User: Which surface does this antibody Fv cover on its target, an HMA domain-containing protein from Pseudomonadota?

Target: MYHLNVEDVTCGHCAATVEKAVKAADPKAKVAVNLEAKTASIESDIGPDVFIAAIEDAGYRASFKKSCCSHVD

Starting Fv: VH: QVQLVQSGAEVKKPGASVKVSCKASGYTFTNGIMHWVRQAPGQGLEWMGRILPFSGSTKYAPRLQDRVTMTRDTSTSTVYMELSSLRSEDTAVYYCARSDNFSLDYWGQGTTVTVSS VL: DVVMTQSPLSLPVTLGQPASISCKSSQSLLDSDGDTFLNWFQQRPGQSPRRLIYWVSNRASGVPDRFSGSGSGTDFTLKISRVEAEDVGVYYCMQYSQGRITFGQGTRLEIK

Folding the sequences together gives this model.
């Protein structure tokens, strides 16, 4: 599991759009958007660069979030 | 096993176009990013751009954006790179390469394109 | 535009001796979360490039442990602890950021 920063995602509709973009790139991915933290948590066998590109194509900025000081599932 | 198999060598005249194919196998075609990289004789590697196979979205190197077009066909798991208005400086080996985790983990065998008058 | 500069461009090495290749970027490759997507590739004569090192210091599968990568910010190094005949070829560093890729010029390693 890894996390992406999604700073532009501020509402439930925005979160649903991001989740749809992730699922379009990998239908088997598990994705959850946290609106307060502005993060997307993704469980997938595919690398984060694919999902960053997919989310950007959907109109939202995304970047890889390092978990240096927190637990990573 | 992951394989990227490219189309055969091409000889072109200046001003023509070339379209190189890269057929992917051994993974789900839509799960990666496909990049194109070229190498002129005796020279280094030059990134040309990339395509997202699941959507067809592209991003090109600024030096080439006016002449390069990348497309894909999901039914054949194939990406294409077309370079127009060819010049002798476009003589190179053209590679497709898959990205995973911000790296290029698999490369095609290369396609030699020769542009000569 | 991120420019990647390698040195040396030509590296003759005696078999069994160490080799070191420098790669410098025109701007820091450290992202806001401390990650750096700096890669190293080997291209043997007549072959496609193959990945050696990803994310500065991680060896790709099947790469011998005599290869190691290090560095941060703008300065990165590929080291070969004991050069073997099969190591002849050209070595490239590569940065990956914001969906774009830039390669260094390459370093040609030869046995002298």
């Amino acid at each position: 599991m890894y996390h992406l920063n999604v700073e532009d995602v501020t509402c439930g509709h925005c979160a649903a759009t991001v989740e749809k973009a992730v699922k379009a790139a990998d239908p088997k991915a598990k994705v959850a958007v946290n609106l307060e933290a502005k993060t997307a948590s993704i469980e997938s066998d595919i690398g984060p660069d694919v999902f960053i590109a997919a989310i950007e194509d959907a109109g939202y900025r995304a970047s890889f979030k390092k978990s240096c000081c927190s637990h990573v599932d | 096993q992951v394989q990227l198999v490219q189309s055969g060598a091409e000889v072109k005249k200046p001003g023509a176009s070339v379209k190189v194919s890269c057929k992917a196998s051994g993974y789900t075609f839509t799960n990666g990013i496909m990049h194109w990289v070229r190498q002129a004789p005796g020279q280094g590697l030059e990134w040309m751009g990339r395509i997202l196979p699941f959507s067809g979205s592209t991003k090109y190197a600024p030096r080439l954006q006016d002449r390069v077009t990348m497309t894909r066909d999901t039914s054949t798991s194939t990406v294409y790179m077309e370079l127009s208005s060819l010049r002798s400086e476009d003589t190179a080996v053209y590679y497709c390469a898959r990205s995973d985790n911000f790296s290029l983990d698999y490369w095609g065998q290369g396609t030699t394109v020769t542009v000569s008058s | 535009d991120v420019v990647m500069t390698q040195s040396p461009l030509s590296l003759p090495v005696t078999l069994g001796q160490p080799a070191s290749i420098s790669c410098k970027s025109s701007q820091s490759l450290l992202d806001s979360d401390g990650d750096t997507f700096l890669n190293w590739f080997q291209q043997r004569p007549g072959q496609s490039p193959r990945r050696l090192i990803y994310w500065v210091s991680n060896r790709a599968s099947g790469v011998p442990d005599r290869f190691s990568g290090s560095g941060s910010g703008t300065d990165f190094t590929l080291k070969i602890s004991r050069v073997e005949a099969e190591d002849v070829g050209v070595y490239y560093c590569m940065q990956y950021s914001q969906g774009r890729i830039t390669f260094g010029q390459g370093t040609r390693l030869e046995i002298k």

Reply: The heavy chain (HC) covers a largely helical face around A24, A25 and I46 to D57. The light chain (LC) meets N5 and the F64 to K66 loop. Antibody residues carry HC or LC, target residues have no prefix, and numbering is sequential along each chain. All structures and effects here are predictions, with no binding measurements behind them.

User: With the start as our template, the best design so far, what do HC S55K and LC D35F do?

Reply: The modelled interface is about as good as before, so the template stays. HC 55 only grazes D57 either way. LC F35 keeps the aspartate's contacts with F64 and K66 and adds K65, without evident benefit.

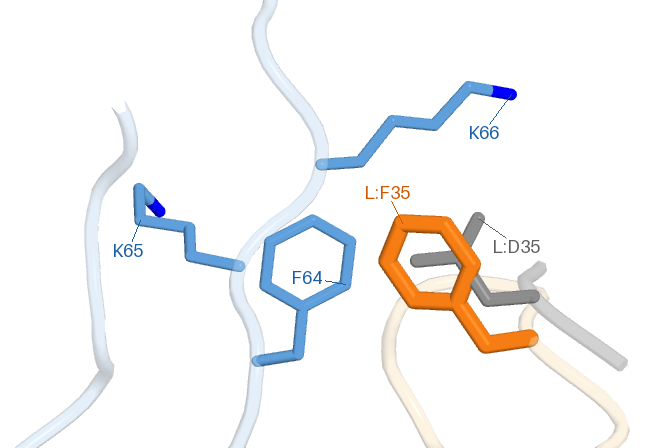
LC D35F beside F64, K65 and K66, with the old side chain gray, the new one orange and target residues blue. Throughout, dashed lines are the polar contacts of just the one model drawn; a bond that most other predictions lack is treated as absent in the text.

User: What about HC L52H with LC D33Y?

Reply: This design is predicted to bind far worse. In the template, HC L52 rests against A53, while LC D33 hydrogen-bonds to N5 and touches K65 and K66. The variant cannot be placed reliably, so its contacts offer no explanation.

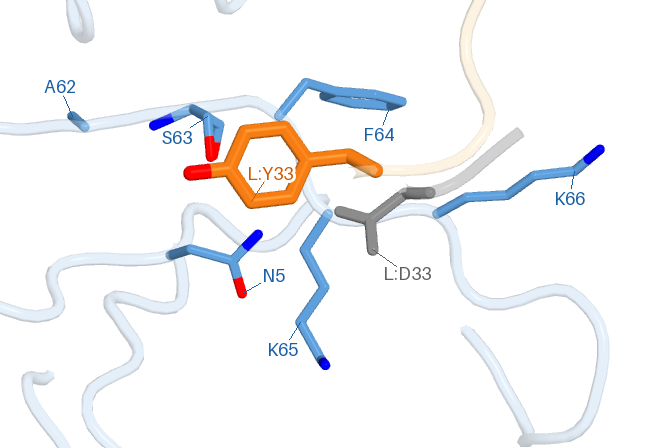
LC D33Y overlaid on the template's pose, near N5 and A62 to K66.

User: And HC N31A with LC D33G?

Reply: The modelled interface improves, and this becomes the template. HC A31 retains the contact with I46. LC G33 trades the aspartate's contacts for a backbone-to-backbone hydrogen bond with K66, and LC S32 gains a hydrogen bond to S63. Glycine's flexibility may help the loops fit together, though neither substitution is tested alone.

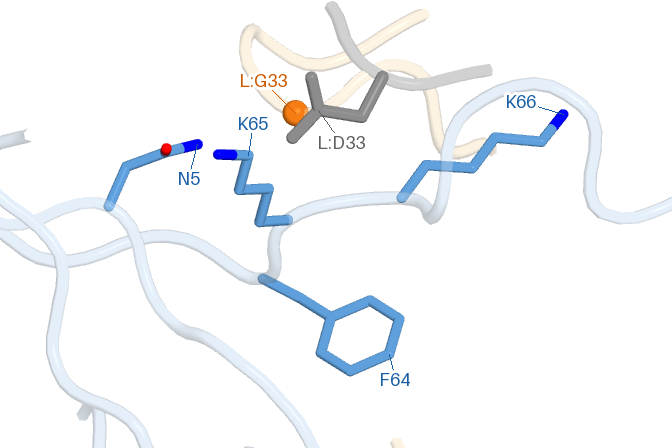
LC D33G with N5, F64, K65 and K66.

User: How do HC A31I, LC D35I and LC W55Y fare?

Reply: Together they are predicted to diminish binding. Both isoleucines keep their predecessors' contacts, but LC Y55 loses tryptophan's hold on F64, and the bond from LC S32 to S63 disappears. The smaller ring may reach F64 less well.

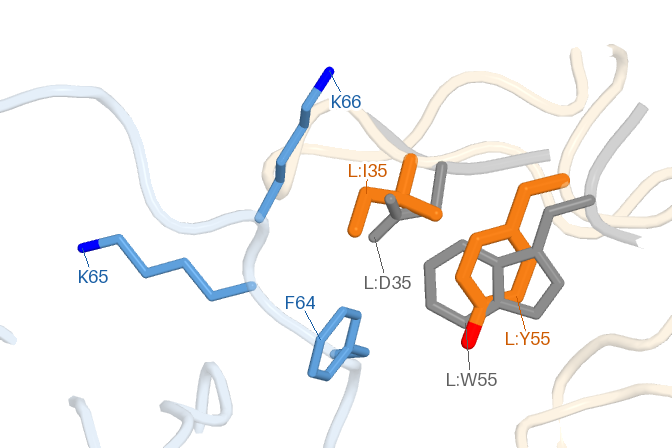
LC D35I and LC W55Y with F64, K65 and K66.

User: What happens with HC S99H and LC F37I?

Reply: The modelled interface deteriorates. HC H99 keeps serine's hydrogen bond to D49 and presses against it, but LC I37 loses phenylalanine's contact with F64. HC F102 also leaves P48 and F64, and LC D35 leaves F64. That lost packing seems to outweigh a new salt bridge between HC R50 and D57.

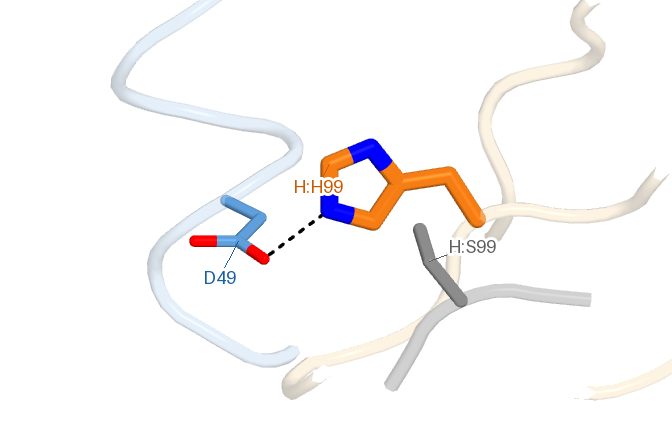
HC S99H beside D49.

User: And HC T30I plus HC F54Y?

Reply: The pair is predicted to bind worse. HC I30 brushes A25 and V50, where threonine had no stable contact. HC Y54 stays against A24, A25 and A54 but loses V50, perhaps because a hydroxyl suits this nonpolar patch poorly.

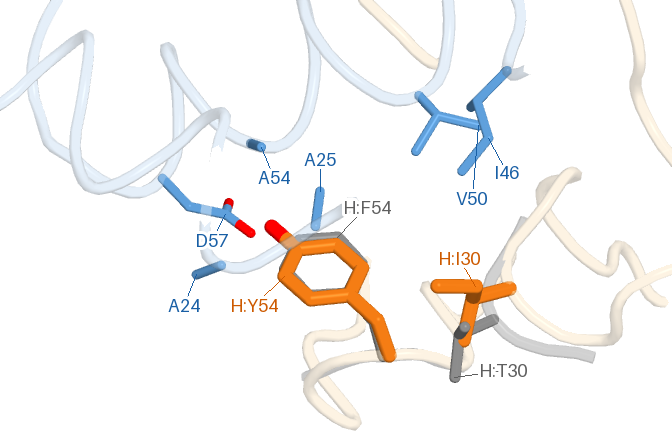
HC F54Y and HC T30I with A24, A25, I46, V50, A54 and D57.

User: What do HC R50T and HC N101L do?

Reply: They are predicted to diminish binding sharply. HC T50 loses arginine's faint touch on A53, while HC L101 keeps the backbone hydrogen bond to D49 and adds contact with P48. Elsewhere, HC F102 loses its backbone bond to D49, and LC D35 leaves F64. These changes do not clearly explain so large a drop.

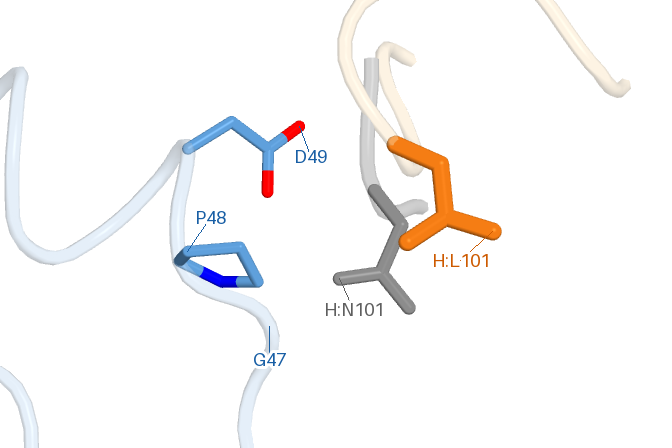
HC N101L with G47, P48 and D49.

User: How about HC S103T with LC D35E?

Reply: This is predicted to boost binding, and both substitutions enter the template. HC 103 has no lasting target contact before or after. LC E35 still lies against F64 and K66 and adds a salt bridge to K66. Glutamate's extra reach plausibly helps, although an indirect effect of HC T103 remains possible.

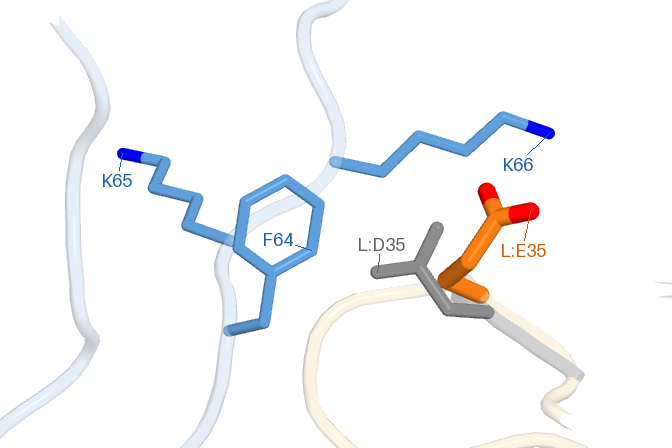
LC D35E with F64, K65 and K66.

User: What of HC I33M, HC F54M and HC N101Y?

Reply: The design is predicted to bind worse. HC M33 adds A53 to its D49 and V50 contacts, and HC Y101 gains G47 and P48. However, HC M54 gives up A24, V50 and A54, touching only A25 and P27, and a salt bridge from HC K59 to E56 is lost. A flexible methionine may fill this patch less well than a flat ring.

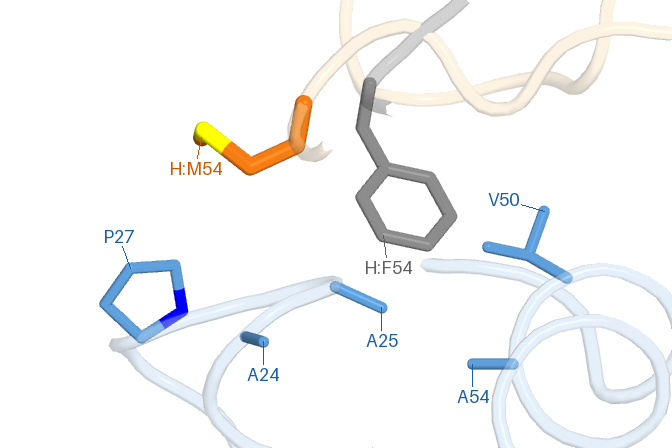
HC F54M with A24, A25, P27, V50 and A54.

User: What if LC G33D and LC E35D restore the aspartates?

Reply: The modelled interface deteriorates. LC D33 regains its hydrogen bond to N5 but loses the backbone bond with K66. The salt bridge from LC 35 to K66 goes too, as does the bond from LC S32 to S63. This suggests the LC substitutions contribute to the earlier gains.

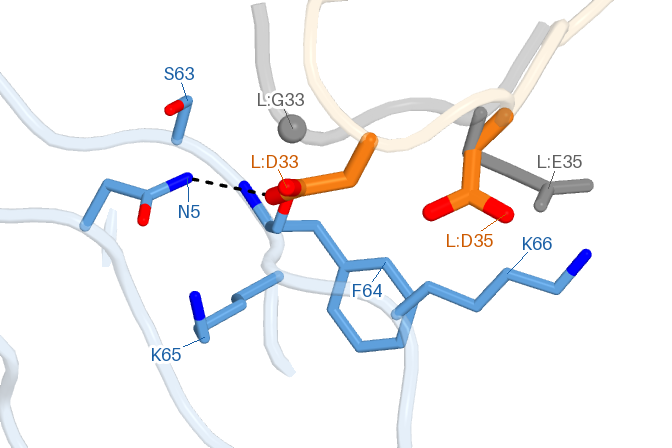
LC G33D and LC E35D with N5 and S63 to K66.

User: And HC S57K with LC Y96V?

Reply: These are predicted to diminish binding. HC K57 lies against D57 but loses serine's hydrogen bond and forms no salt bridge, despite the opposite charges. LC V96 loses tyrosine's marginal contact with D49. Either loss could matter.

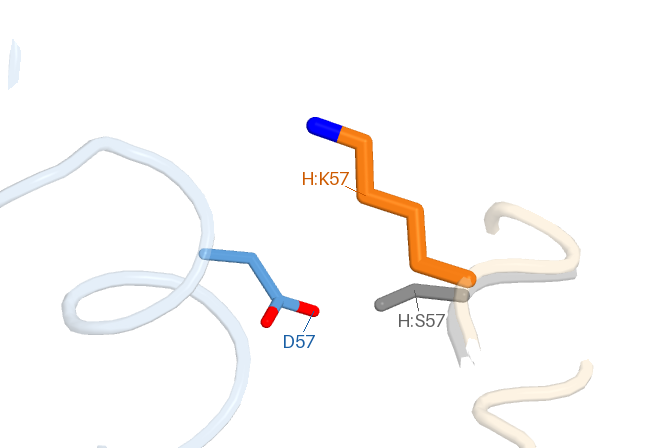
HC S57K beside the target's D57.

User: How does HC R50Y with HC S57G compare?

Reply: It is predicted to bind worse than the template. HC 50 only skims A53 with either residue. HC G57 lacks the hydroxyl that bonds to D57, which is the likelier cost.

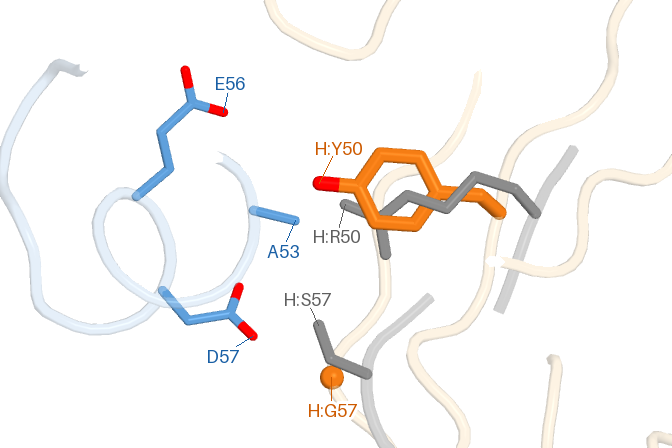
HC R50Y and HC S57G with A53, E56 and D57.

User: What about HC G32M and LC G33K?

Reply: Here the modelled interface deteriorates. HC 32 still just grazes V50. LC K33 keeps the backbone bond with K66, adds a backbone bond and contact with N5, and forms a salt bridge with E7. Yet LC S32 loses its bond to S63 and HC F54 leaves A54, so the additions may come at the expense of overall fit.

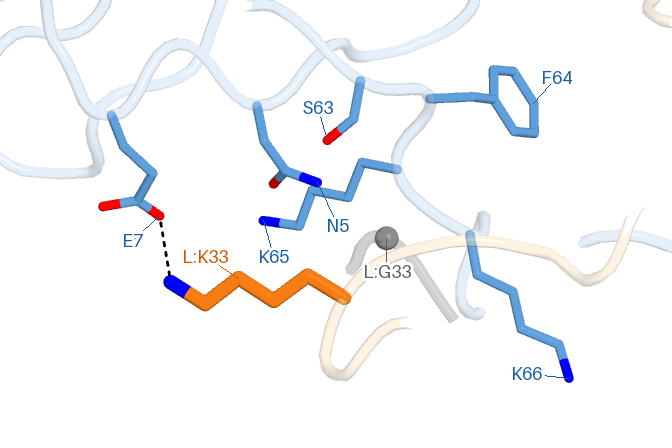
LC G33K with N5, E7 and S63 to K66.

User: And HC G32H, LC D31E and LC E35N?

Reply: This design is predicted to bind better and becomes the template. HC 32 remains in faint contact with V50, as does LC 31 with S63 and F64. LC N35 still touches K66 but exchanges the salt bridge and F64 packing for a hydrogen bond to the F64 backbone, while HC N101 gains contact with P48. An amide can donate a hydrogen bond where a carboxylate cannot, which may help, though the substitutions' effects cannot be separated.

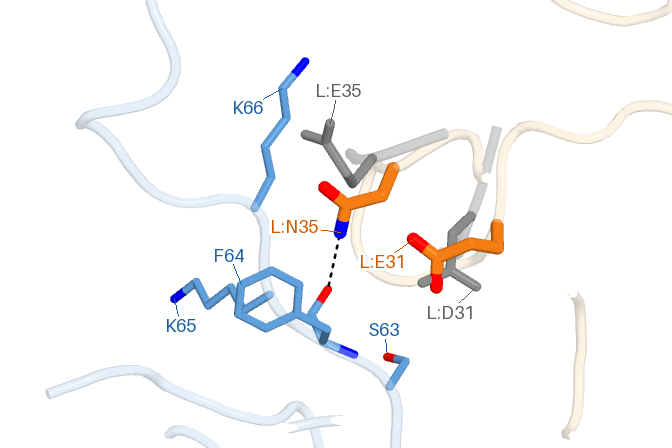
LC E35N and LC D31E with S63 to K66.

User: What comes of HC L52I, HC S57N and LC G33N?

Reply: The modelled interface deteriorates greatly. HC I52 still meets A53, and HC N57 keeps the hydrogen bond to D57. LC N33 touches F64 and bonds to its backbone instead of K66's. Meanwhile LC S32 loses S63, HC I33 loses D49 and HC N101 loses P48, suggesting a disturbed fit across both chains.

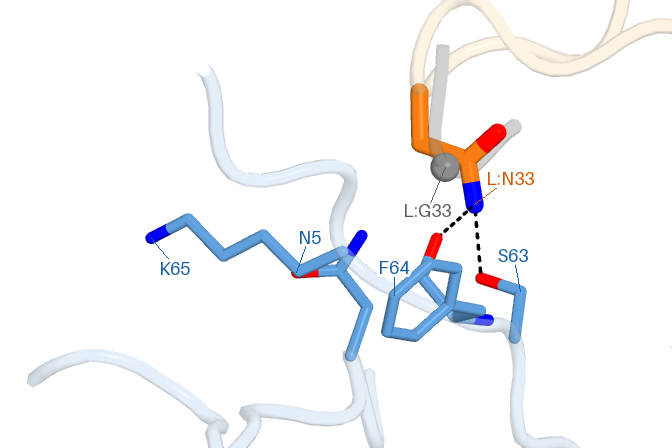
LC G33N with N5, S63, F64 and K65.

User: Which design ranks highest overall?

Reply: The one carrying HC N31A, HC G32H, HC S103T, LC D31E, LC D33G and LC D35N, which is predicted to bind far better than the start.

Its sequence: VH: QVQLVQSGAEVKKPGASVKVSCKASGYTFTAHIMHWVRQAPGQGLEWMGRILPFSGSTKYAPRLQDRVTMTRDTSTSTVYMELSSLRSEDTAVYYCARSDNFTLDYWGQGTTVTVSS VL: DVVMTQSPLSLPVTLGQPASISCKSSQSLLESGGNTFLNWFQQRPGQSPRRLIYWVSNRASGVPDRFSGSGSGTDFTLKISRVEAEDVGVYYCMQYSQGRITFGQGTRLEIK

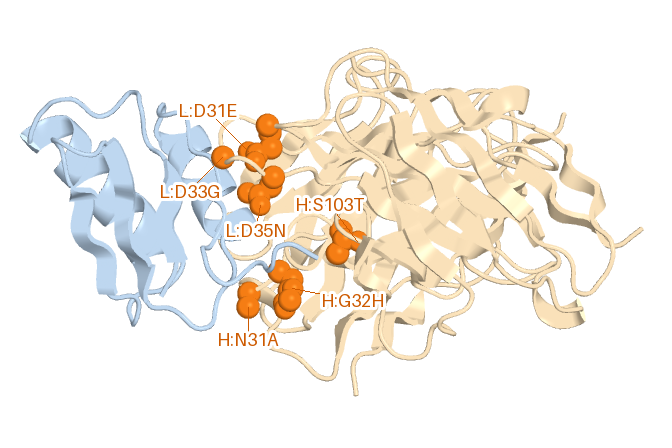
The whole final complex, with the target pale blue, the binder pale orange and side chains that differ from the start as orange spheres.

User: So what does this target want from a binder?

Reply: On the helical face, the predictions favor nonpolar side chains: HC F54 against A24, A25, V50 and A54, HC I33 against D49 and V50, HC L52 on A53, and HC A31 on I46. Aromatic HC F102 spans P48, D49, I52 and F64, with LC W55 also on F64. Small polar residues supply hydrogen bonds, HC S57 to D57 and HC S99 to D49, which the HC N101 backbone also engages.

Along the S63 to K66 loop, they favor LC S32, glycine at LC 33, and a polar residue at LC 35 that bonds to the loop, such as asparagine or glutamate. They disfavor designs that put a side chain at LC 33, replace HC S57, or change the rings at HC F54, LC F37 or LC W55, even when new contacts appear. Because every design combines substitutions, these preferences at individual positions remain inferences.